Side-chain swaps in a minibinder against an actinomycete oxidoreductase

A surface made mostly of loops, with aromatic rings and methionines scattered among charged groups, asks a binder to cover greasy patches without leaving buried polar atoms unpaired. That was the problem at this site on an aryl-alcohol dehydrogenase-like predicted oxidoreductase from Actinomycetes. All structures and binding effects described here were computed, and none was measured.

Target sequence: MTSRHAADDASRPTIPTRQLGATGITAPAIGIGCWAIGGPDDNLGMPMGWSTGANEDESLTGLEKAWECGARLYDTADVYGHGKSERLLGRLVAQVPRKEIVLASKVGYCAGTAEHGFEPRHMRRQLEQSLDNLKTDHLDIYAFHHPNFGTDDRWLQPAIEAMRTFRDQGLIRAIGMRGPHRFALDRLTTPPDHRGDKVARFKALFDKIEPDVLAIRDNLLTPSAQSDGIFSFADQQNVGILISKPLGQGLLTGAYRPDTQPTFGLGDHRLRKRWFQPDAIEIIDTGLNHLRAIVGTRTEDLISVALWACLDRSPNAIALAGFTSPDQVAMNLRSLNPRPVLEKIAAARKIMTEVQKQLDATGETILPSQPCDERHLPSTQN

Starting binder, with 63 residues and three helices: MTKEEILEVVEFIEEEKKFYKSPHSLLFYLVENFDDLDDLKEIVMHANKMTFEEVIEKVKELL

Here is the predicted structure of the unmutated complex.
Amino acid sequence: MTSRHAADDASRPTIPTRQLGATGITAPAIGIGCWAIGGPDDNLGMPMGWSTGANEDESLTGLEKAWECGARLYDTADVYGHGKSERLLGRLVAQVPRKEIVLASKVGYCAGTAEHGFEPRHMRRQLEQSLDNLKTDHLDIYAFHHPNFGTDDRWLQPAIEAMRTFRDQGLIRAIGMRGPHRFALDRLTTPPDHRGDKVARFKALFDKIEPDVLAIRDNLLTPSAQSDGIFSFADQQNVGILISKPLGQGLLTGAYRPDTQPTFGLGDHRLRKRWFQPDAIEIIDTGLNHLRAIVGTRTEDLISVALWACLDRSPNAIALAGFTSPDQVAMNLRSLNPRPVLEKIAAARKIMTEVQKQLDATGETILPSQPCDERHLPSTQN
Amino acid sequence: MTKEEILEVVEFIEEEKKFYKSPHSLLFYLVENFDDLDDLKEIVMHANKMTFEEVIEKVKELL
């Protein structure tokens, strides 16, 4: 009798495990962000490069590939493709042991016929739909997707009570919320009546919600000083962290270069994104070349340092890598090993701080600025 | 949001609406990809019930 079946998994990549704060949830340090697999069902160009309906099989294959490579945490939301992301993930969930997969979803961007997305009866309807889409009777993490609770926070306390009721009923294990993109005075150019103290607002919501998990955007294109405060805060509270966009939507992998800029179809929005413009790509590419001199010249070397720069922010953090192909998934997961030495991660942050300064100097805001170089939206040239 | 930002959002919606099946998808793209658009989030959650013209008018009400 051969035992070859039991031993033939020894070649799978080893992903170190993390505990998400005080939740009791343990998962590999890289999880799967499922925003991109929601696809463009509701628009012609929303996902970067995805065509309407053409890639559902690749999305499922990518989810399955992530499982085969050792991923166990998957993050989605009701709004991603208006349930499509959850339904695709549910096909994987139906094929694997439920105890071995950690499922996170979100609520708040879809009000349906309700007065507000956080109306408690509506939140229950959305949760029930999410559980049905995901082919499960419970979620590990369920998050408030945004901080708007209506006029005078009318829906805040009822929504908190709803989430706590769901947890008491065993429908969810942990309550999540989003942290702000910046945890510092980073809006000094915005008029005072529009700035709001986002840190004070976040802390007020945190104190009332008492979340178990925070979702935080972080990567090497984001100045670490703008986010150090929220990582320290989360660690002091023993709160788990899910880090989104750790690869900068691919910009940190070297996939976008000045001399091989891809031609995107008419209506593709990647050409309009702030950091996908030709001048930004040139700045980023120059920085990545300096980074290669320190960490190695392979794509995996860039991915490794980008992921570990995020993971070293907190022992309570899991990084959520997105994908648009199964090959991206496999590369992301195998790139976690070996871990770069701390001196290389620190040197990488130093290099990328200069990139961040150069990107800021282009004058790009959240919406189109008026750099003298013009607006080439919606047209492109290669 | 400043008055200039509100007007820029209106212009963006007018230019881009032909690429989106619904106003909800366009607004969700905006609030998830640009940091300073938090005032739009309550409009986003209702945008499935609205036309692009209605969304534009709601955004203009922020002026």

Each step applied several swaps to the reference, meaning the best design up to that point. Because the swaps came in groups, the reasons offered for the outcomes are inferences.

The first step made Y20F, K41I and M45Q, and predicted affinity rose. In the loop after helix 1, binder Y20 had only grazed the target, whereas F20 lay against target M48 and hydrogen bonded to N43 through its own backbone. In helix 3, I41 kept the lysine's contacts with target Y109 and H146 and added N148, perhaps also avoiding the cost of burying a charge. Binder Q45 retained the methionine's packing and backbone bond, while its amide added hydrogen bonds to target H116 and the backbone of G117. All three swaps were carried forward.

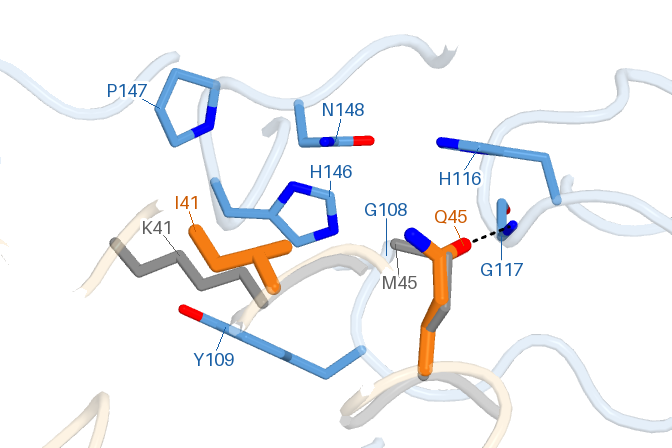
M45Q and K41I near target Y109, H116, G117, H146 and N148, with old side chains gray, new ones orange and target residues blue. Each close-up shows one of several predicted models, with close polar atoms joined by dashes; only those that persist from model to model count as bonds in the text.

E8T with N33Q came next and was computed to be favorable. In helix 1, T8 traded a hydrogen bond to target T365 and contact with L367 for packing against I366 and P368. In helix 2, N33 had rested against target H269, while the longer Q33 hydrogen bonded to Q249 and K273, suggesting that reach mattered. The binder also shifted, and its E11 gained a salt bridge to target R272. This design became the reference.

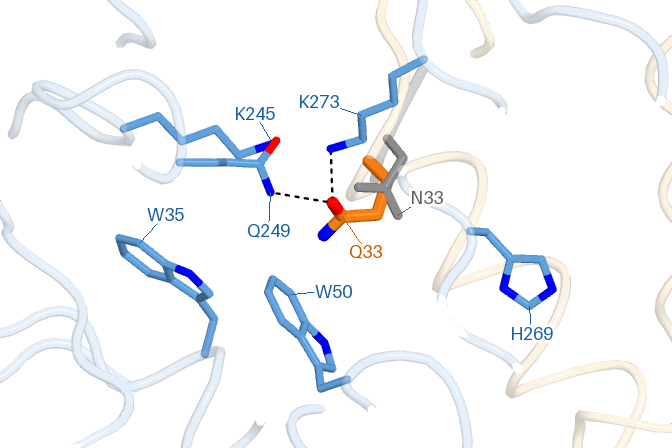
N33Q with target Q249, H269 and K273.

The variant carrying E5Q, F20N and D36E ranked lower and was set aside. Binder D36 had formed salt bridges with target R195 and K198, but E36 sat near the like charge of target E364, though it bonded to T365. Binder N20 exchanged the ring's contacts with target M48 and H269 for one with L44. A new hydrogen bond from binder Q5 to target E364 apparently did not compensate.

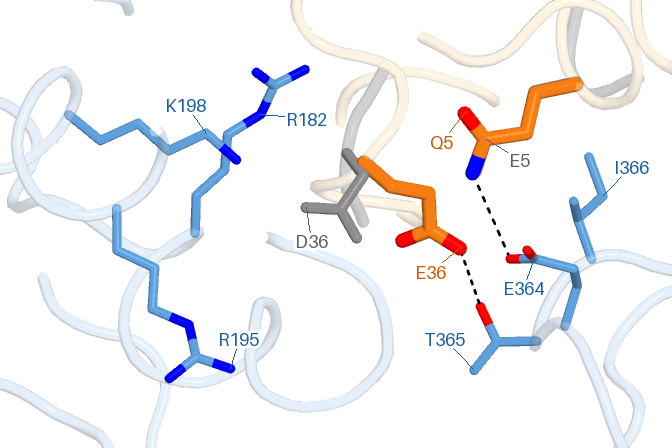
D36E and E5Q with target R195, K198, E364 and T365.

Together, E32I and F34V were predicted to weaken binding greatly. The backbone of binder E32 had bonded to target R217 and K245, whereas I32 hardly reached K245. Binder F34 had spanned target R272, K273 and I366, and valine kept only I366, probably being too small to cover the long basic side chains. The binder moved as a whole, and neither swap was kept.

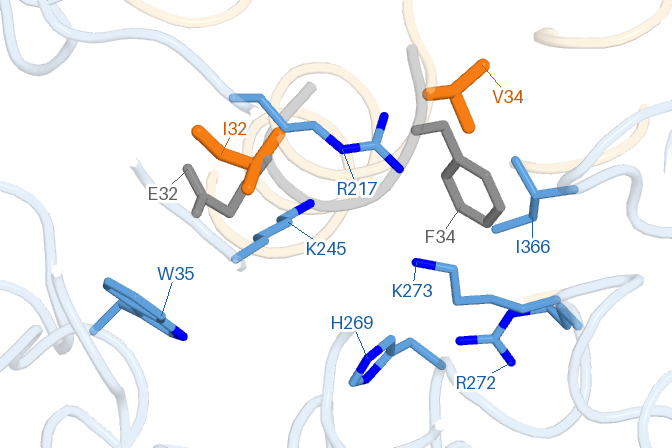
F34V and E32I with target R217, K245, R272, K273 and I366.

With E16D, F20V and F28Q, predicted affinity fell sharply. Binder F28 had nestled among target V79, Y80, Y109 and H145, but glutamine met only V79. Putting a polar amide in this largely aromatic pocket was a plausible cost. Binder V20 touched target M46 in place of M48 and H269, and binder D16 kept the salt bridge to target R272 but lost H269. The reference stood.

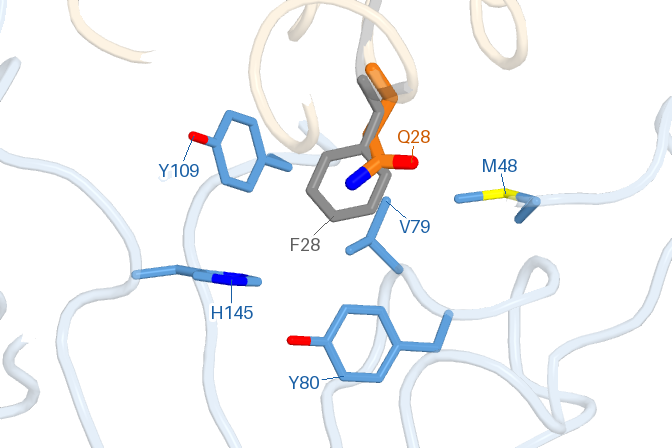
F28Q with target V79, Y80, Y109 and H145.

The step combining F12R, Y29W and I41K ranked far lower and was dropped. The variant could not be placed reliably, so only the old contacts offered clues. Binder F12 had lain against target H269, R272 and I366, where an arginine might be repelled by R272. Tryptophan may have crowded the space binder Y29 occupied beside target H269, and binder K41 returned a charge next to target Y109.

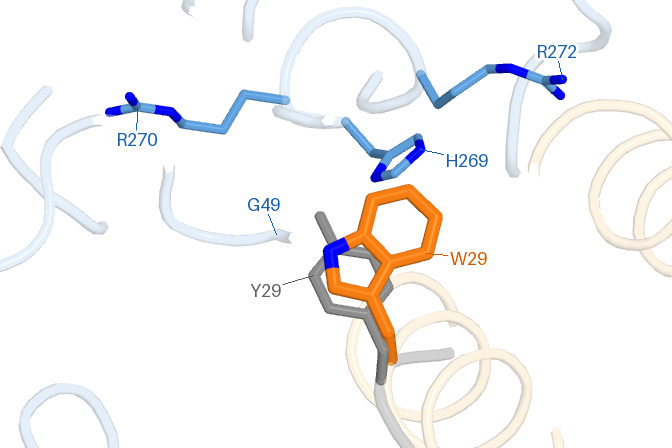
Y29W laid onto the earlier design's pose, near target H269, R270 and R272.

F12L, D38E and K49E were computed to be unfavorable as a set. The smaller binder L12 held on to target R272 but lost H269 and I366. Binder D38 had paired with target R178, while E38, despite the same charge, merely skimmed K198 in a shifted pose. Binder E49 settled against target G112, which the lysine had only brushed. None of these swaps was retained.

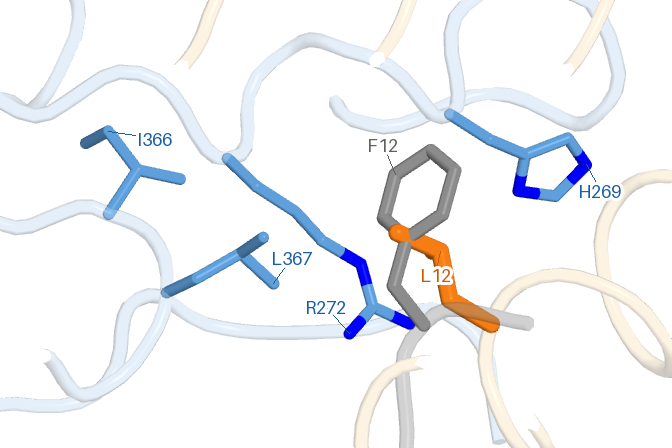
F12L with target H269, R272, I366 and L367.

A design with E16Y, K21R and E42Y was predicted to bind much worse, and no dependable pose emerged. Binder E16 had bonded to target H269 and R272, binder E42 had bonded to target N148, and binder K21 had made only slight contact with target D42. The bulkier replacements may not have fitted, but the contacts could not establish a cause. The reference was unchanged.

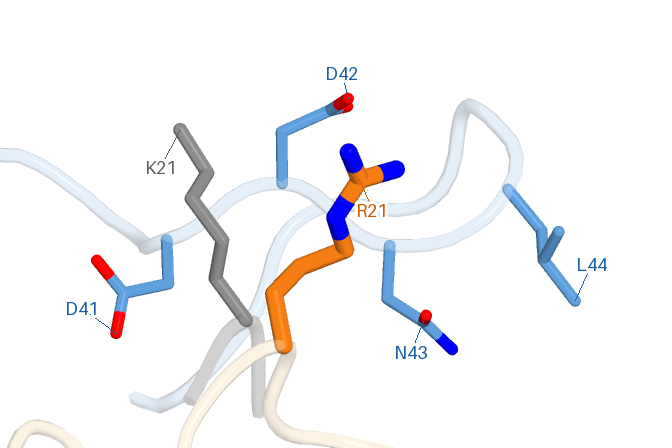
K21R laid onto the earlier design's pose, near target D41, D42, N43 and L44.

After E11D, E15D and Q33E, predicted affinity fell. Shortening binder E11 removed its salt bridge to target R272 and its hydrogen bonds to S369. Binder D15 picked up target S369, and binder E33 formed salt bridges with target K245 and K273. Those gains may have been outweighed by the loss at position 11 or by the cost of stripping water from a new charge. The swaps were discarded.

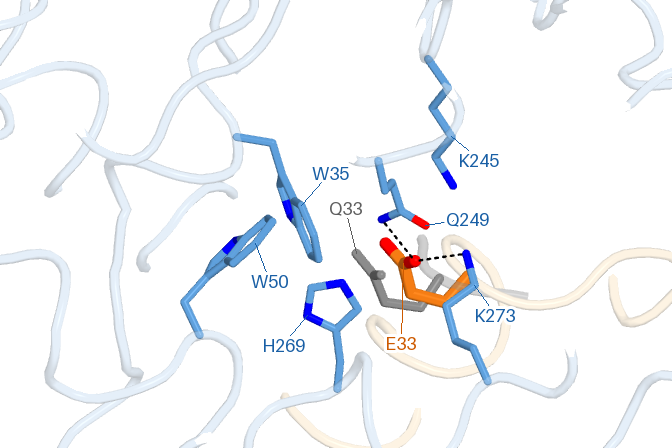
Q33E with target K245, Q249, H269 and K273.

Pairing E15W with E32Q was computed to be strongly unfavorable, leaving the reference in place. Binder position 15 had little contact before or after. Binder Q32 kept its backbone bond to target K245 but lost the one to R217, and as the pose moved, helix 1 lost contacts with target I366, R272 and S369. A negative charge may have suited the basic surroundings of position 32, though the local changes did not fully explain so large a drop.

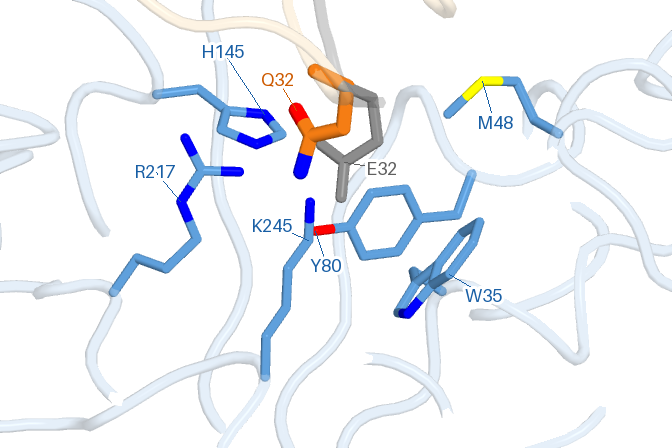
E32Q with target W35, Y80, R217 and K245.

T8H, E16T and F19V were predicted to strengthen binding. Binder H8 lay along target I366, L367 and P368, bonded to the backbone of I366, and used its own backbone to bond to R272. Binder T16 gave up polar bonds to target H269 and R272 to rest against L266 and G267, while binder V19 kept target L266 and exchanged G267 for M46. Elsewhere, binder Y29 gained a hydrogen bond to target H269. A closer fit along helix 1 seemingly outweighed the lost salt bridge, and this design became the reference.

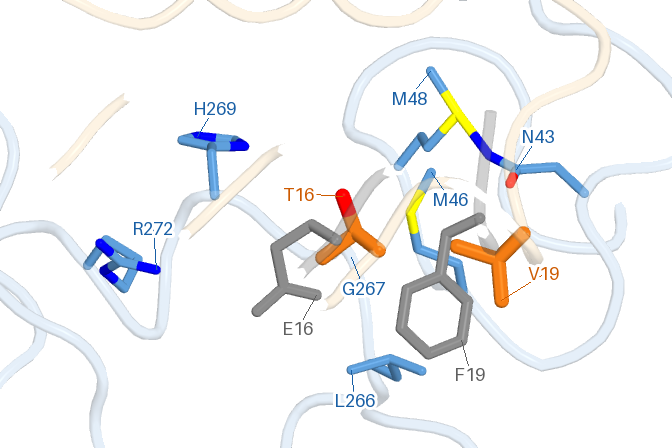
F19V and E16T with target M46, L266, G267, H269 and R272.

Making H24N, F28T and E32W gave a design that ranked far lower, with no trustworthy placement. Binder H24 had hydrogen bonded to target H82 and the backbone of Y109, next to the pocket filled by binder F28. Shrinking both while replacing binder E32 with a large ring probably spoiled the fit of helix 2. The variant was abandoned.

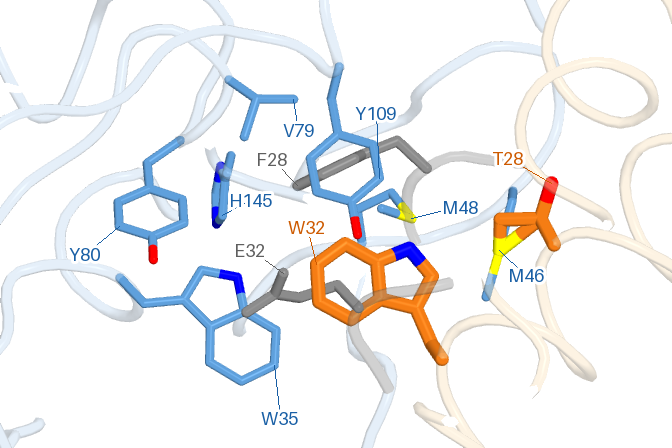
E32W and F28T laid out with target W35, V79, Y80, Y109 and H145.

Predicted affinity fell steeply with F28M, Q33M and D35E. Binder M28 reached target L44 but lost Y80 and H145, suggesting that a flexible hydrophobic chain was a poor substitute for the ring. Binder M33 made none of the glutamine's hydrogen bonds. Binder D35 had formed salt bridges with target R182 and R217, whereas E35 only leaned against H181 in an altered pose. The reference was kept.

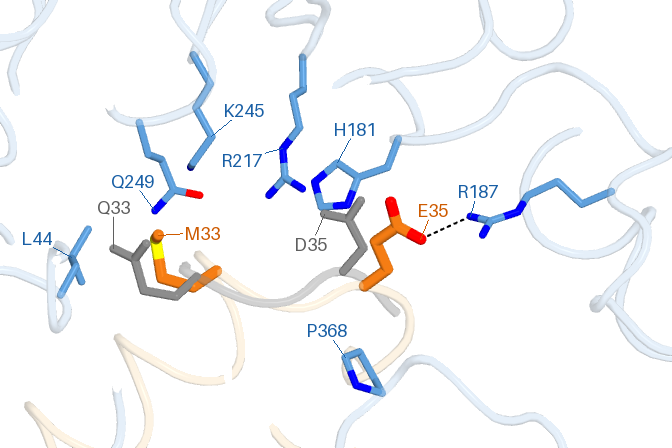
D35E and Q33M with target H181, R217, K245 and Q249.

The combination of S22T and L30F was predicted to bind much worse. Binder position 22 had little contact either way. Binder L30 had just grazed target I366, and F30 pressed against R272. Helix 2 gained contacts with target W35 and Y109, but binder H8 lost its hold on target I366 and P368, so the larger ring may have displaced helix 1. Neither swap was adopted.

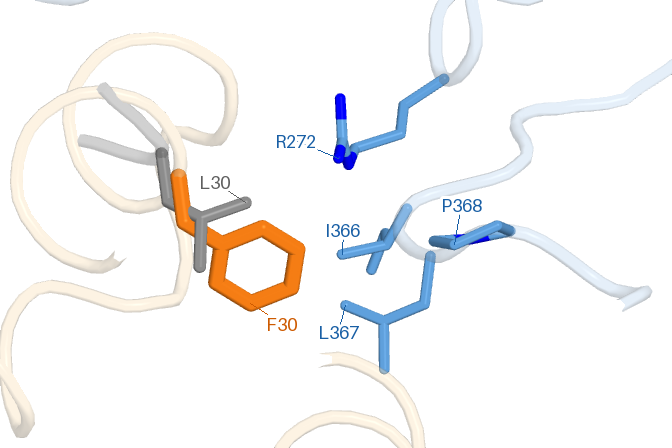
L30F with target R272, I366, L367 and P368.

The best design overall carried E8H, E16T, F19V, Y20F, N33Q, K41I and M45Q relative to the start. It ranked far higher than the starting binder, and its interface was predicted with confidence.

Final sequence: MTKEEILHVVEFIEETKKVFKSPHSLLFYLVEQFDDLDDLIEIVQHANKMTFEEVIEKVKELL

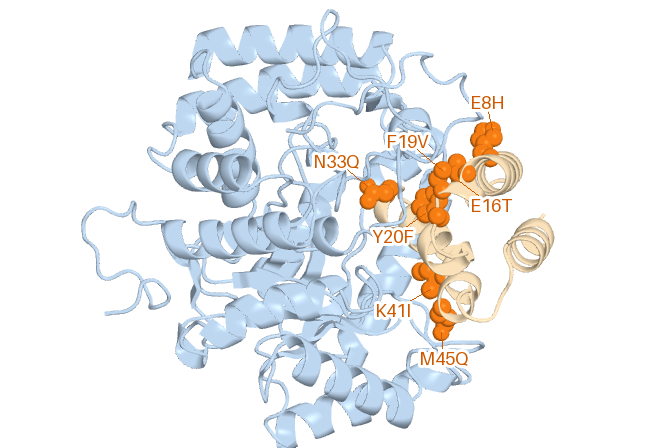
The whole final complex, with the target pale blue, the binder pale orange and the side chains that differ from the start as orange spheres.

The predictions favored a binder with phenylalanines on the target's less polar patches: F28 in the pocket of target V79, Y80, Y109 and H145, F20 against target M46 and M48, and F12 and F34 around target R272. They favored uncharged contacts beside target Y109, from binder I41 and Q45, and hydrogen-bonding side chains at binder H24 and Q33. Along helix 1, the preferred combination was histidine at position 8, against target I366 to P368, with compact residues at positions 16 and 19.

The higher-ranked designs also met the target's basic residues with acids of particular lengths: binder E11 with target R272, D35 with R182 and R217, D36 with K198, and D38 with R178, while binder E32 sat beside target R217 and K245. The predictions argued against resizing those acids, replacing E32 or the interface phenylalanines, and adding bulk at binder positions 29 and 30, although each of these preferences rested on swaps tested in groups.